# Fitting a helical minibinder to FliJ

The site on FliJ, a flagellar protein from Gammaproteobacteria, posed a problem of mixed chemistry. Its helices presented tyrosines, phenylalanines and leucines among glutamines and charged side chains. A binder had to cover that nonpolar surface while leaving the nearby polar groups with partners or access to water.

Target sequence: MKKSRRLKPVVRVAEGREQQAARALGAARARLGQVQQQLEELRRYRDDYRQRFQQAGAVGMGAVQMADYQQFLHKLGQAIEQQGQQVVQATQAAEAKRALWFASRGKVRMLDTLVARYQAIEEQQASRREQREQDERSQRGGRFVAL

Starting minibinder, 63 residues: MSDETLREVKAKMKASRDHYRRAMAANKRAEENGNDPALLAEFKENLDIFFSYFRQIVAIFSQ

In silico complex, binder last:
């Protein structure tokens, strides 16, 4: 069995592993985008409420509403901070998955190069055999013509 | 915070924003119509609902 054919199962395994790594990276990037969007939405809500609360205060507001607002801003600030920590974690996870994918892609490329080298060697060997057989056929043909 | 909790908070923030918008529209209409008592009642009612969401959202954050 030719060496290039013996390597094909190894290439298929490496390609499967690269595909798994690519899917994991895609999932990690999607999660990162999701948590970034959630953080941006929370920040927009805080800014929007700060503005609306100032406007509402100008038209009338009691001590109960002020206390509720202050507690709301405190809790929202904590949620924004916690969401920021999730963005950091999702970023680190995506970078880890990218590093794993890059390594698996490099292995596939190295194996593809090796298969191509064996195929070229095997084609060259086959061409030499064909040329030798053609030379022998011409020698036999010349012998028959002389006769 | 779980994705479910965050979704619930955002839904309440959106509803709160809608009531604030209604309150301000009613207040503007009241100013344009000689402070009509019905429009002032609509303003106050929606503004009270807007304020009520602060406690609801704090309760969700405290879970």
């Amino acid at each position: 069995m030719k060496k290039s054919r013996r390597l094909k199962p190894v290439v298929r395994v490496a390609e499967g592993r690269e595909q798994q790594a690519a899917r994991a990276l895609g999932a990690a990037r999607a999660r990162l985008g999701q948590v970034q969007q959630q953080l941006e939405e929370l920040r927009r809500y805080r800014d929007d409420y700060r503005q609306r609360f100032q406007q509402a205060g100008a038209v009338g507001m009691g001590a109960v509403q002020m206390a509720d607002y202050q507690q709301f801003l405190h809790k929202l600030g904590q949620a924004i901070e916690q969401q920021g920590q999730q963005v950091v974690q999702a970023t680190q996870a995506a970078e880890a998955k990218r590093a794993l994918w890059f390594a698996s892609r490099g292995k596939v490329r190295m194996l593809d190069t090796l298969v191509a080298r064996y195929q070229a060697i095997e084609e060259q060997q086959a061409s030499r055999r064909e040329q030798r057989e053609q030379d022998e056929r011409s020698q036999r043909g010349g012998r028959f013509v002389a006769l | 915070m779980s994705d479910e909790t965050l979704r619930e908070v955002k839904a309440k923030m959106k509803a709160s924003r809608d009531h604030y918008r209604r309150a301000m529209a009613a207040n503007k209409r009241a100013e344009e119509n000689g402070n009509d008592p019905a429009l002032l009642a609509e303003f106050k009612e929606n503004l009270d609902i807007f304020f009520s969401y602060f406690r609801q959202i704090v309760a969700i954050f405290s879970q």

All structures and binding outcomes described here came from computation, and none was measured. Each variant carried one replacement and was compared with the current lead, initially the starting design.

## Where the two binder helices met the target

S16W, in binder helix 1, was predicted to weaken binding. The serine had formed a hydrogen bond with target Y49. Tryptophan removed that hydroxyl and added considerable bulk, either of which could have mattered, but the variant could not be placed reliably on the target, so its contacts remained unknown.

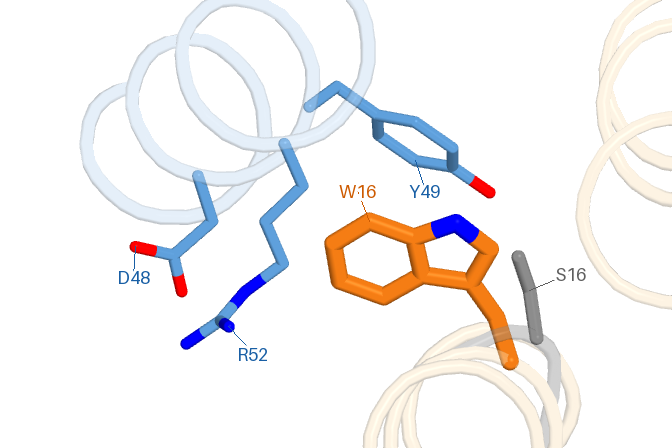
S16W near target D48, Y49 and R52, with the old side chain in gray, the new one in orange and target residues in blue. The close-ups each come from a single predicted structure, whose polar contacts are dashed; a bond that most other predictions lack is treated as absent in the text.

L6Q, earlier in the same helix, underperformed in silico. Leucine had rested against target Q38 and L42, and the glutamine variant gave no trustworthy bound structure. A polar amide is costly to remove from water, so it was plausibly a poor neighbor for the target's leucine.

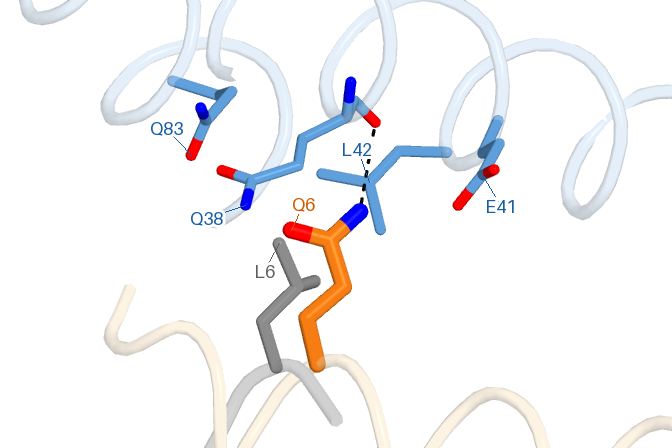
L6Q beside target Q38, E41, L42 and Q83.

With V58M in helix 2, predicted affinity fell. The compact, branched valine had fitted against target Q71, F72 and K75. A longer, more flexible methionine may have suited that space less well, although the modelled complex was too uncertain to show this.

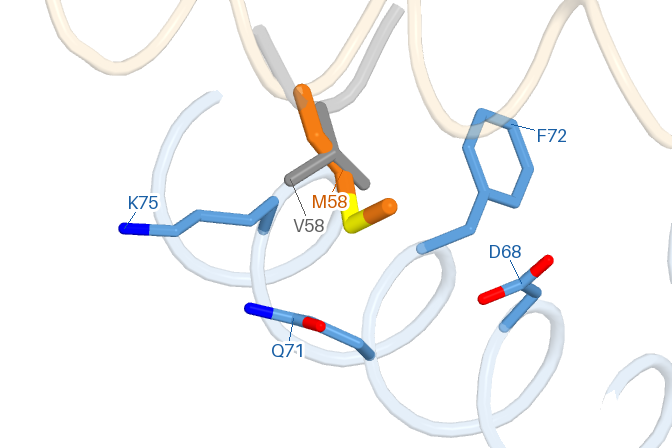
V58M among target D68, Q71, F72 and K75.

## Helix 1 along the target's charged stretch

R21K scored about level with the starting design, which remained the current lead. Binder R21 had lain close to target R52, and lysine kept a positive charge in the same neighborhood. Any repulsion between the two presumably persisted.

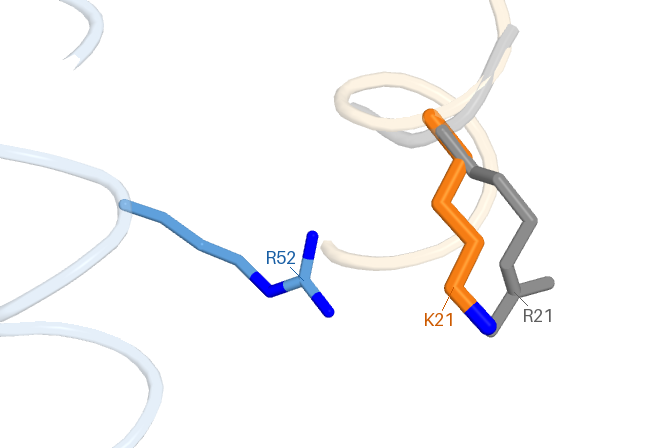
R21K opposite target R52.

K10R left predicted affinity essentially unchanged and was not kept. Lysine had formed a salt bridge with target E41 while lying against E41 and Y45, whereas arginine retained only the bridge. Elsewhere, binder M1 and V9 gained contact with target L42 and Y45, respectively, and binder M13 lost a backbone hydrogen bond to target Y49. With the charge pair intact, these shifts may have balanced out.

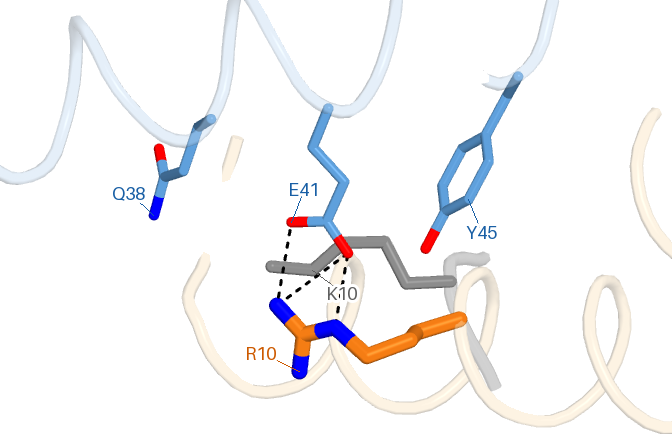
K10R near target Q38, E41 and Y45.

L6F was predicted to strengthen binding, and this variant became the current lead. Phenylalanine preserved the leucine's contacts with target Q38 and L42 and also reached E41, while binder S16 gained packing against target Y49. Glutamine and glutamate have nonpolar methylene groups beneath their polar tips, and a broad ring can lie across them. Together with L6Q, this suggested that position 6 favored a generous hydrophobic surface.

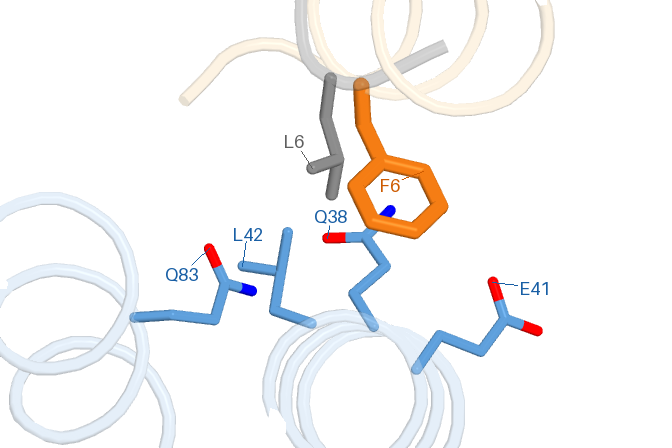
L6F beside target Q38, E41, L42 and Q83.

## The outer reaches of the interface

F61I, near the end of helix 2, scored below the current lead. The ring had spanned target K75, L76 and A79, but isoleucine reached only L76. Binder S16 also lost its packing against target Y49, and binder R21 no longer sat near target R52. The shorter branched chain probably covered too little surface, whatever was gained by separating those like charges.

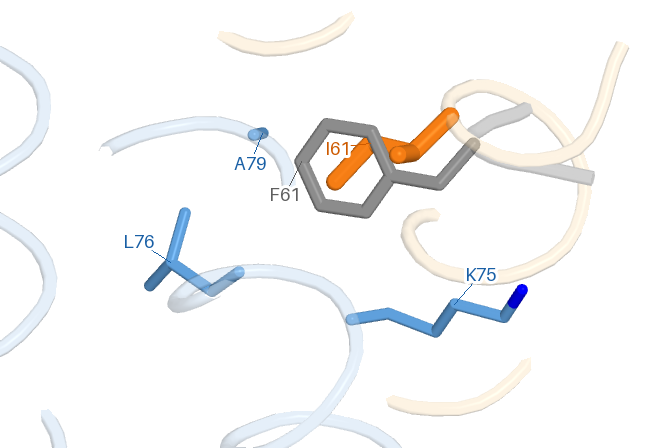
F61I facing target K75, L76 and A79.

Predicted affinity rose with Y20F in helix 1, and the replacement was carried forward alongside L6F. Tyrosine had leaned on target R52 and formed a hydrogen bond with Q55; phenylalanine packed against both. A hydroxyl must give up interactions with water to bond across an interface, so the original hydrogen bond may not have repaid its cost.

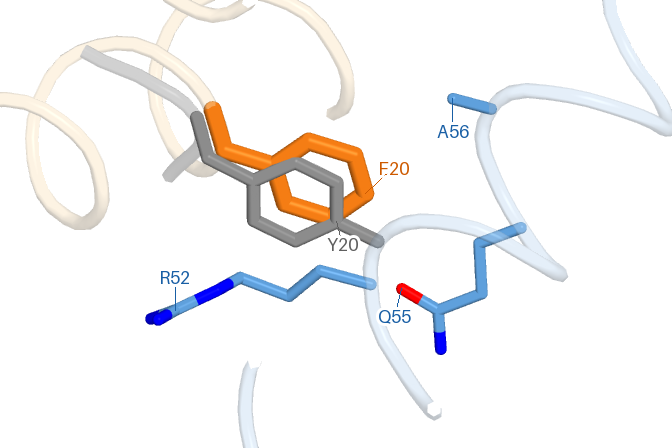
Y20F near target R52, Q55 and A56.

M1W, in the binder's N-terminal loop, underperformed the new lead in silico. Methionine had contacted target L42 in that lead, whereas tryptophan settled against target A79. Binder M13 lost contact with target L76, and binder D48 gained a hydrogen bond to target Q65. The new interactions apparently did not make up for the lost packing against two leucines.

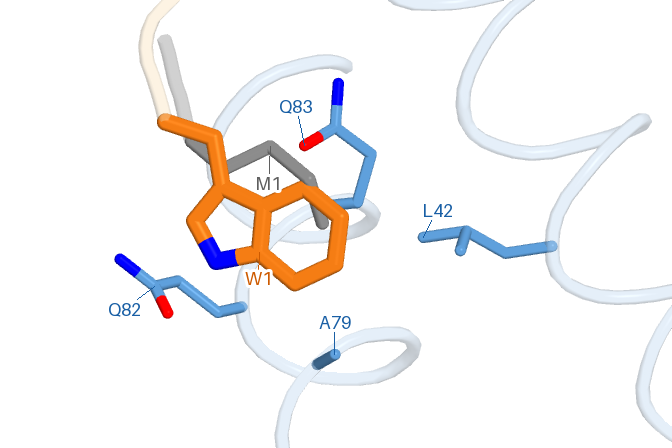
M1W with target L42, A79, Q82 and Q83.

F61W made little difference to predicted binding, so phenylalanine stayed. The indole maintained contact with target K75, L76 and A79 and extended to F72, and binder D48 formed a hydrogen bond with target Q65. However, binder M13, S16 and F51 lost their packing against target L76, Y49 and F53, respectively. Either aromatic residue seemed adequate here, with the larger ring's local gain perhaps offset by losses elsewhere.

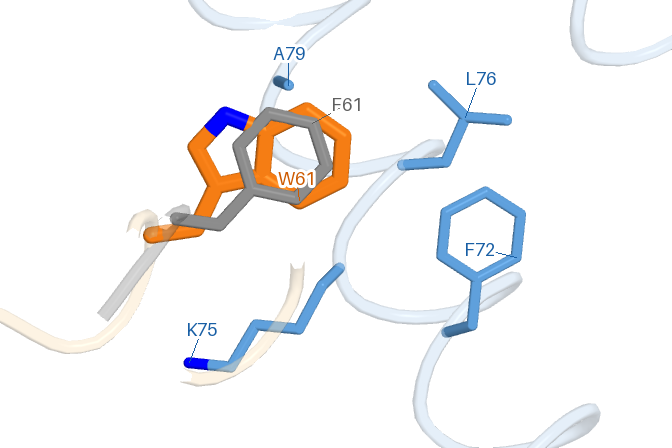
F61W facing target F72, K75, L76 and A79.

## Helix 1 and the N-terminal loop

K10Y lowered predicted affinity. In the current lead, lysine had paired with target E41 and lain against Y45. Tyrosine touched both but could not form the salt bridge, and binder M13 took over from M1 in contacting target L42. Since arginine had been tolerated, positive charge was the likeliest requirement at this position.

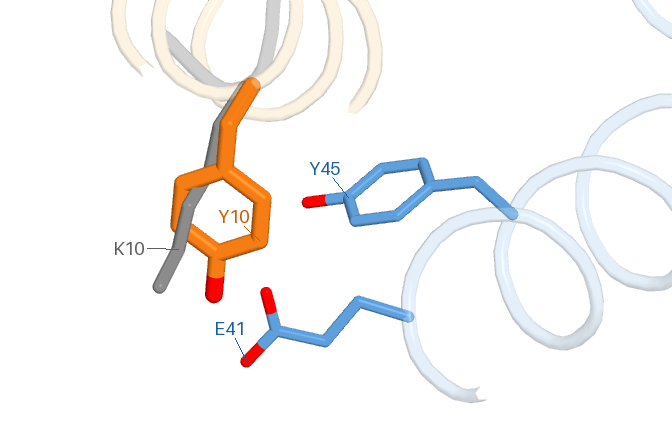
K10Y beside target E41 and Y45.

S16I scored far below the current lead. Isoleucine still touched target Y49, but the serine's hydrogen bond to it was gone. Binder F50 and F54 also lost contact with that tyrosine, as did binder M13 with target L76. Both replacements at position 16 added bulk and removed the hydroxyl, so they pointed to a need for a small hydrogen-bonding residue without separating size from polarity.

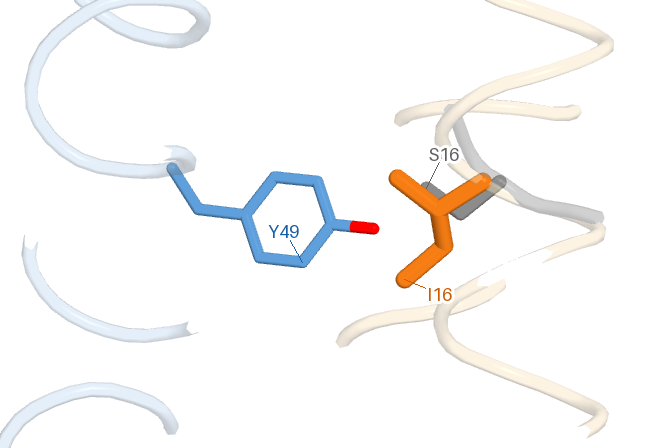
S16I next to target Y49.

M1L was predicted to weaken binding. Leucine gave up the methionine's contact with target L42 and only grazed Q83, while binder S16 lost its packing against target Y49. As with tryptophan, hydrophobicity alone was insufficient. Methionine's flexible, unbranched chain may have been better able to reach the target's leucine.

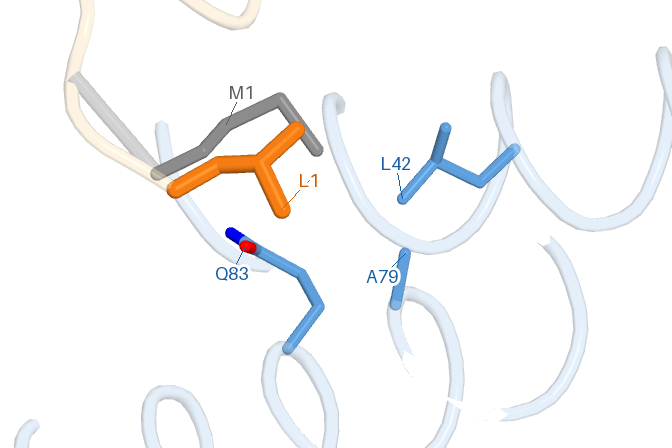
M1L with target L42, A79 and Q83.

## Helix 2 across the aromatic patch and its borders

F54L outperformed the current lead in silico and was retained with L6F and Y20F. Phenylalanine had contacted target Y49, F53, D68, Y69 and F72, of which leucine kept Y49, Y69 and F72. Contacts on helix 1 changed too: binder K10, R17 and F20 gained packing against target E41, Y45 and F53, respectively. Meanwhile, binder K10 parted from target Y45, and binder M13 from target F72 and L76. The smaller side chain may have let the binder settle more comfortably over the aromatic patch, although the contacts alone did not explain the gain.

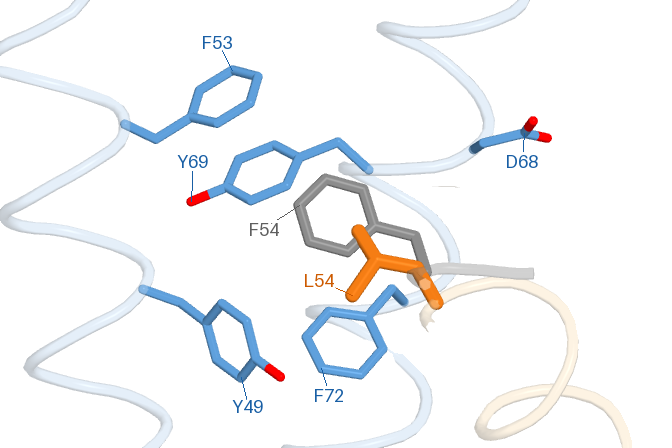
F54L among target Y49, F53, D68, Y69 and F72.

F43L scored on a par with the current lead and was set aside. Phenylalanine had covered V59 and G60 in a target loop, whereas leucine only brushed V59. Binder N27 gained contact with that valine, possibly compensating for the missing ring.

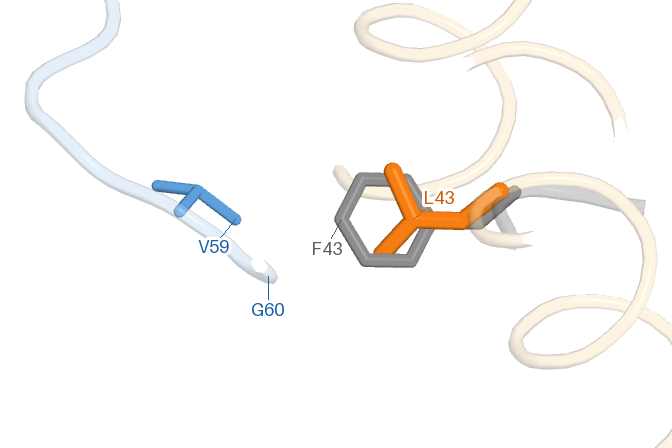
F43L near target V59 and G60.

Predicted affinity held roughly steady with R55K, and arginine was kept. Lysine preserved the salt bridge to target D68 but lost the accompanying packing, and binder L47 lost contact with target G60. The charge pair appeared to matter more than the shape of the basic side chain.

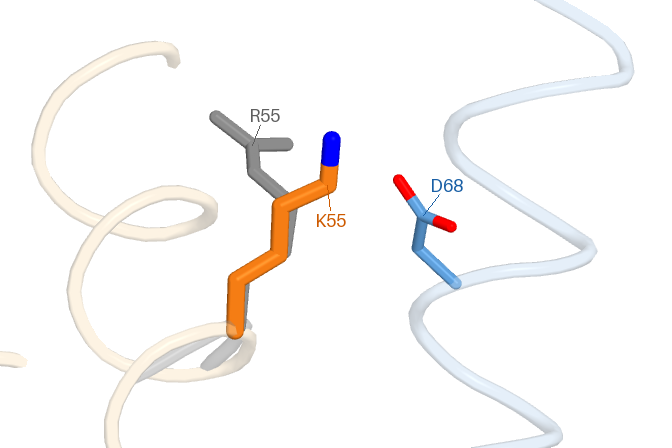
R55K opposite target D68.

## The interface as a whole

The best design combined L6F, Y20F and F54L. It scored far above the starting design, and its interface was predicted with confidence.

Final sequence: MSDETFREVKAKMKASRDHFRRAMAANKRAEENGNDPALLAEFKENLDIFFSYLRQIVAIFSQ

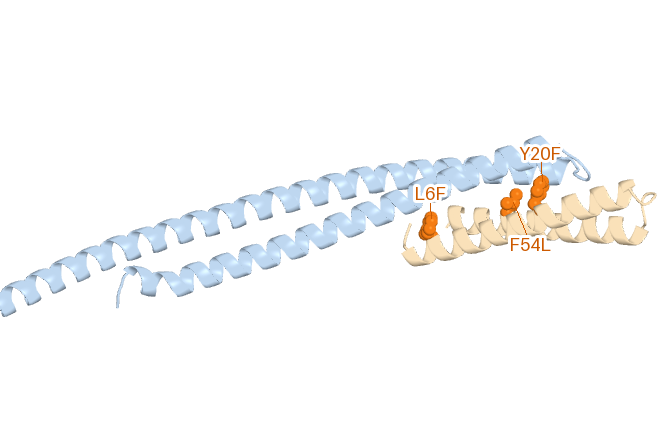
The final complex, with the target in pale blue, the binder in pale orange and the side chains from L6F, Y20F and F54L as orange spheres.

The predictions favored hydrophobic side chains sized to each part of FliJ. On the binder, this meant phenylalanine at position 6 against target Q38, E41 and L42, phenylalanine at 20 against target R52, F53 and A56, and an aromatic ring at 61 across target K75, L76 and A79. Around target F72, more compact residues fared better, with leucine at binder position 54 and valine at 58. Binder M13, F50, F51 and I57 also covered the target's aromatic residues, although they were never varied.

The favored polar partners were serine at binder position 16 for target Y49 and lysine or arginine at 10 for target E41. Either basic residue also served at 55, opposite target D68. The predictions argued against glutamine at binder position 6, methionine at 58, isoleucine at 61, tryptophan or leucine at 1, and loss of the charge at 10. They argued especially against exchanging the small hydroxyl side chain at 16 for a bulkier hydrophobic one.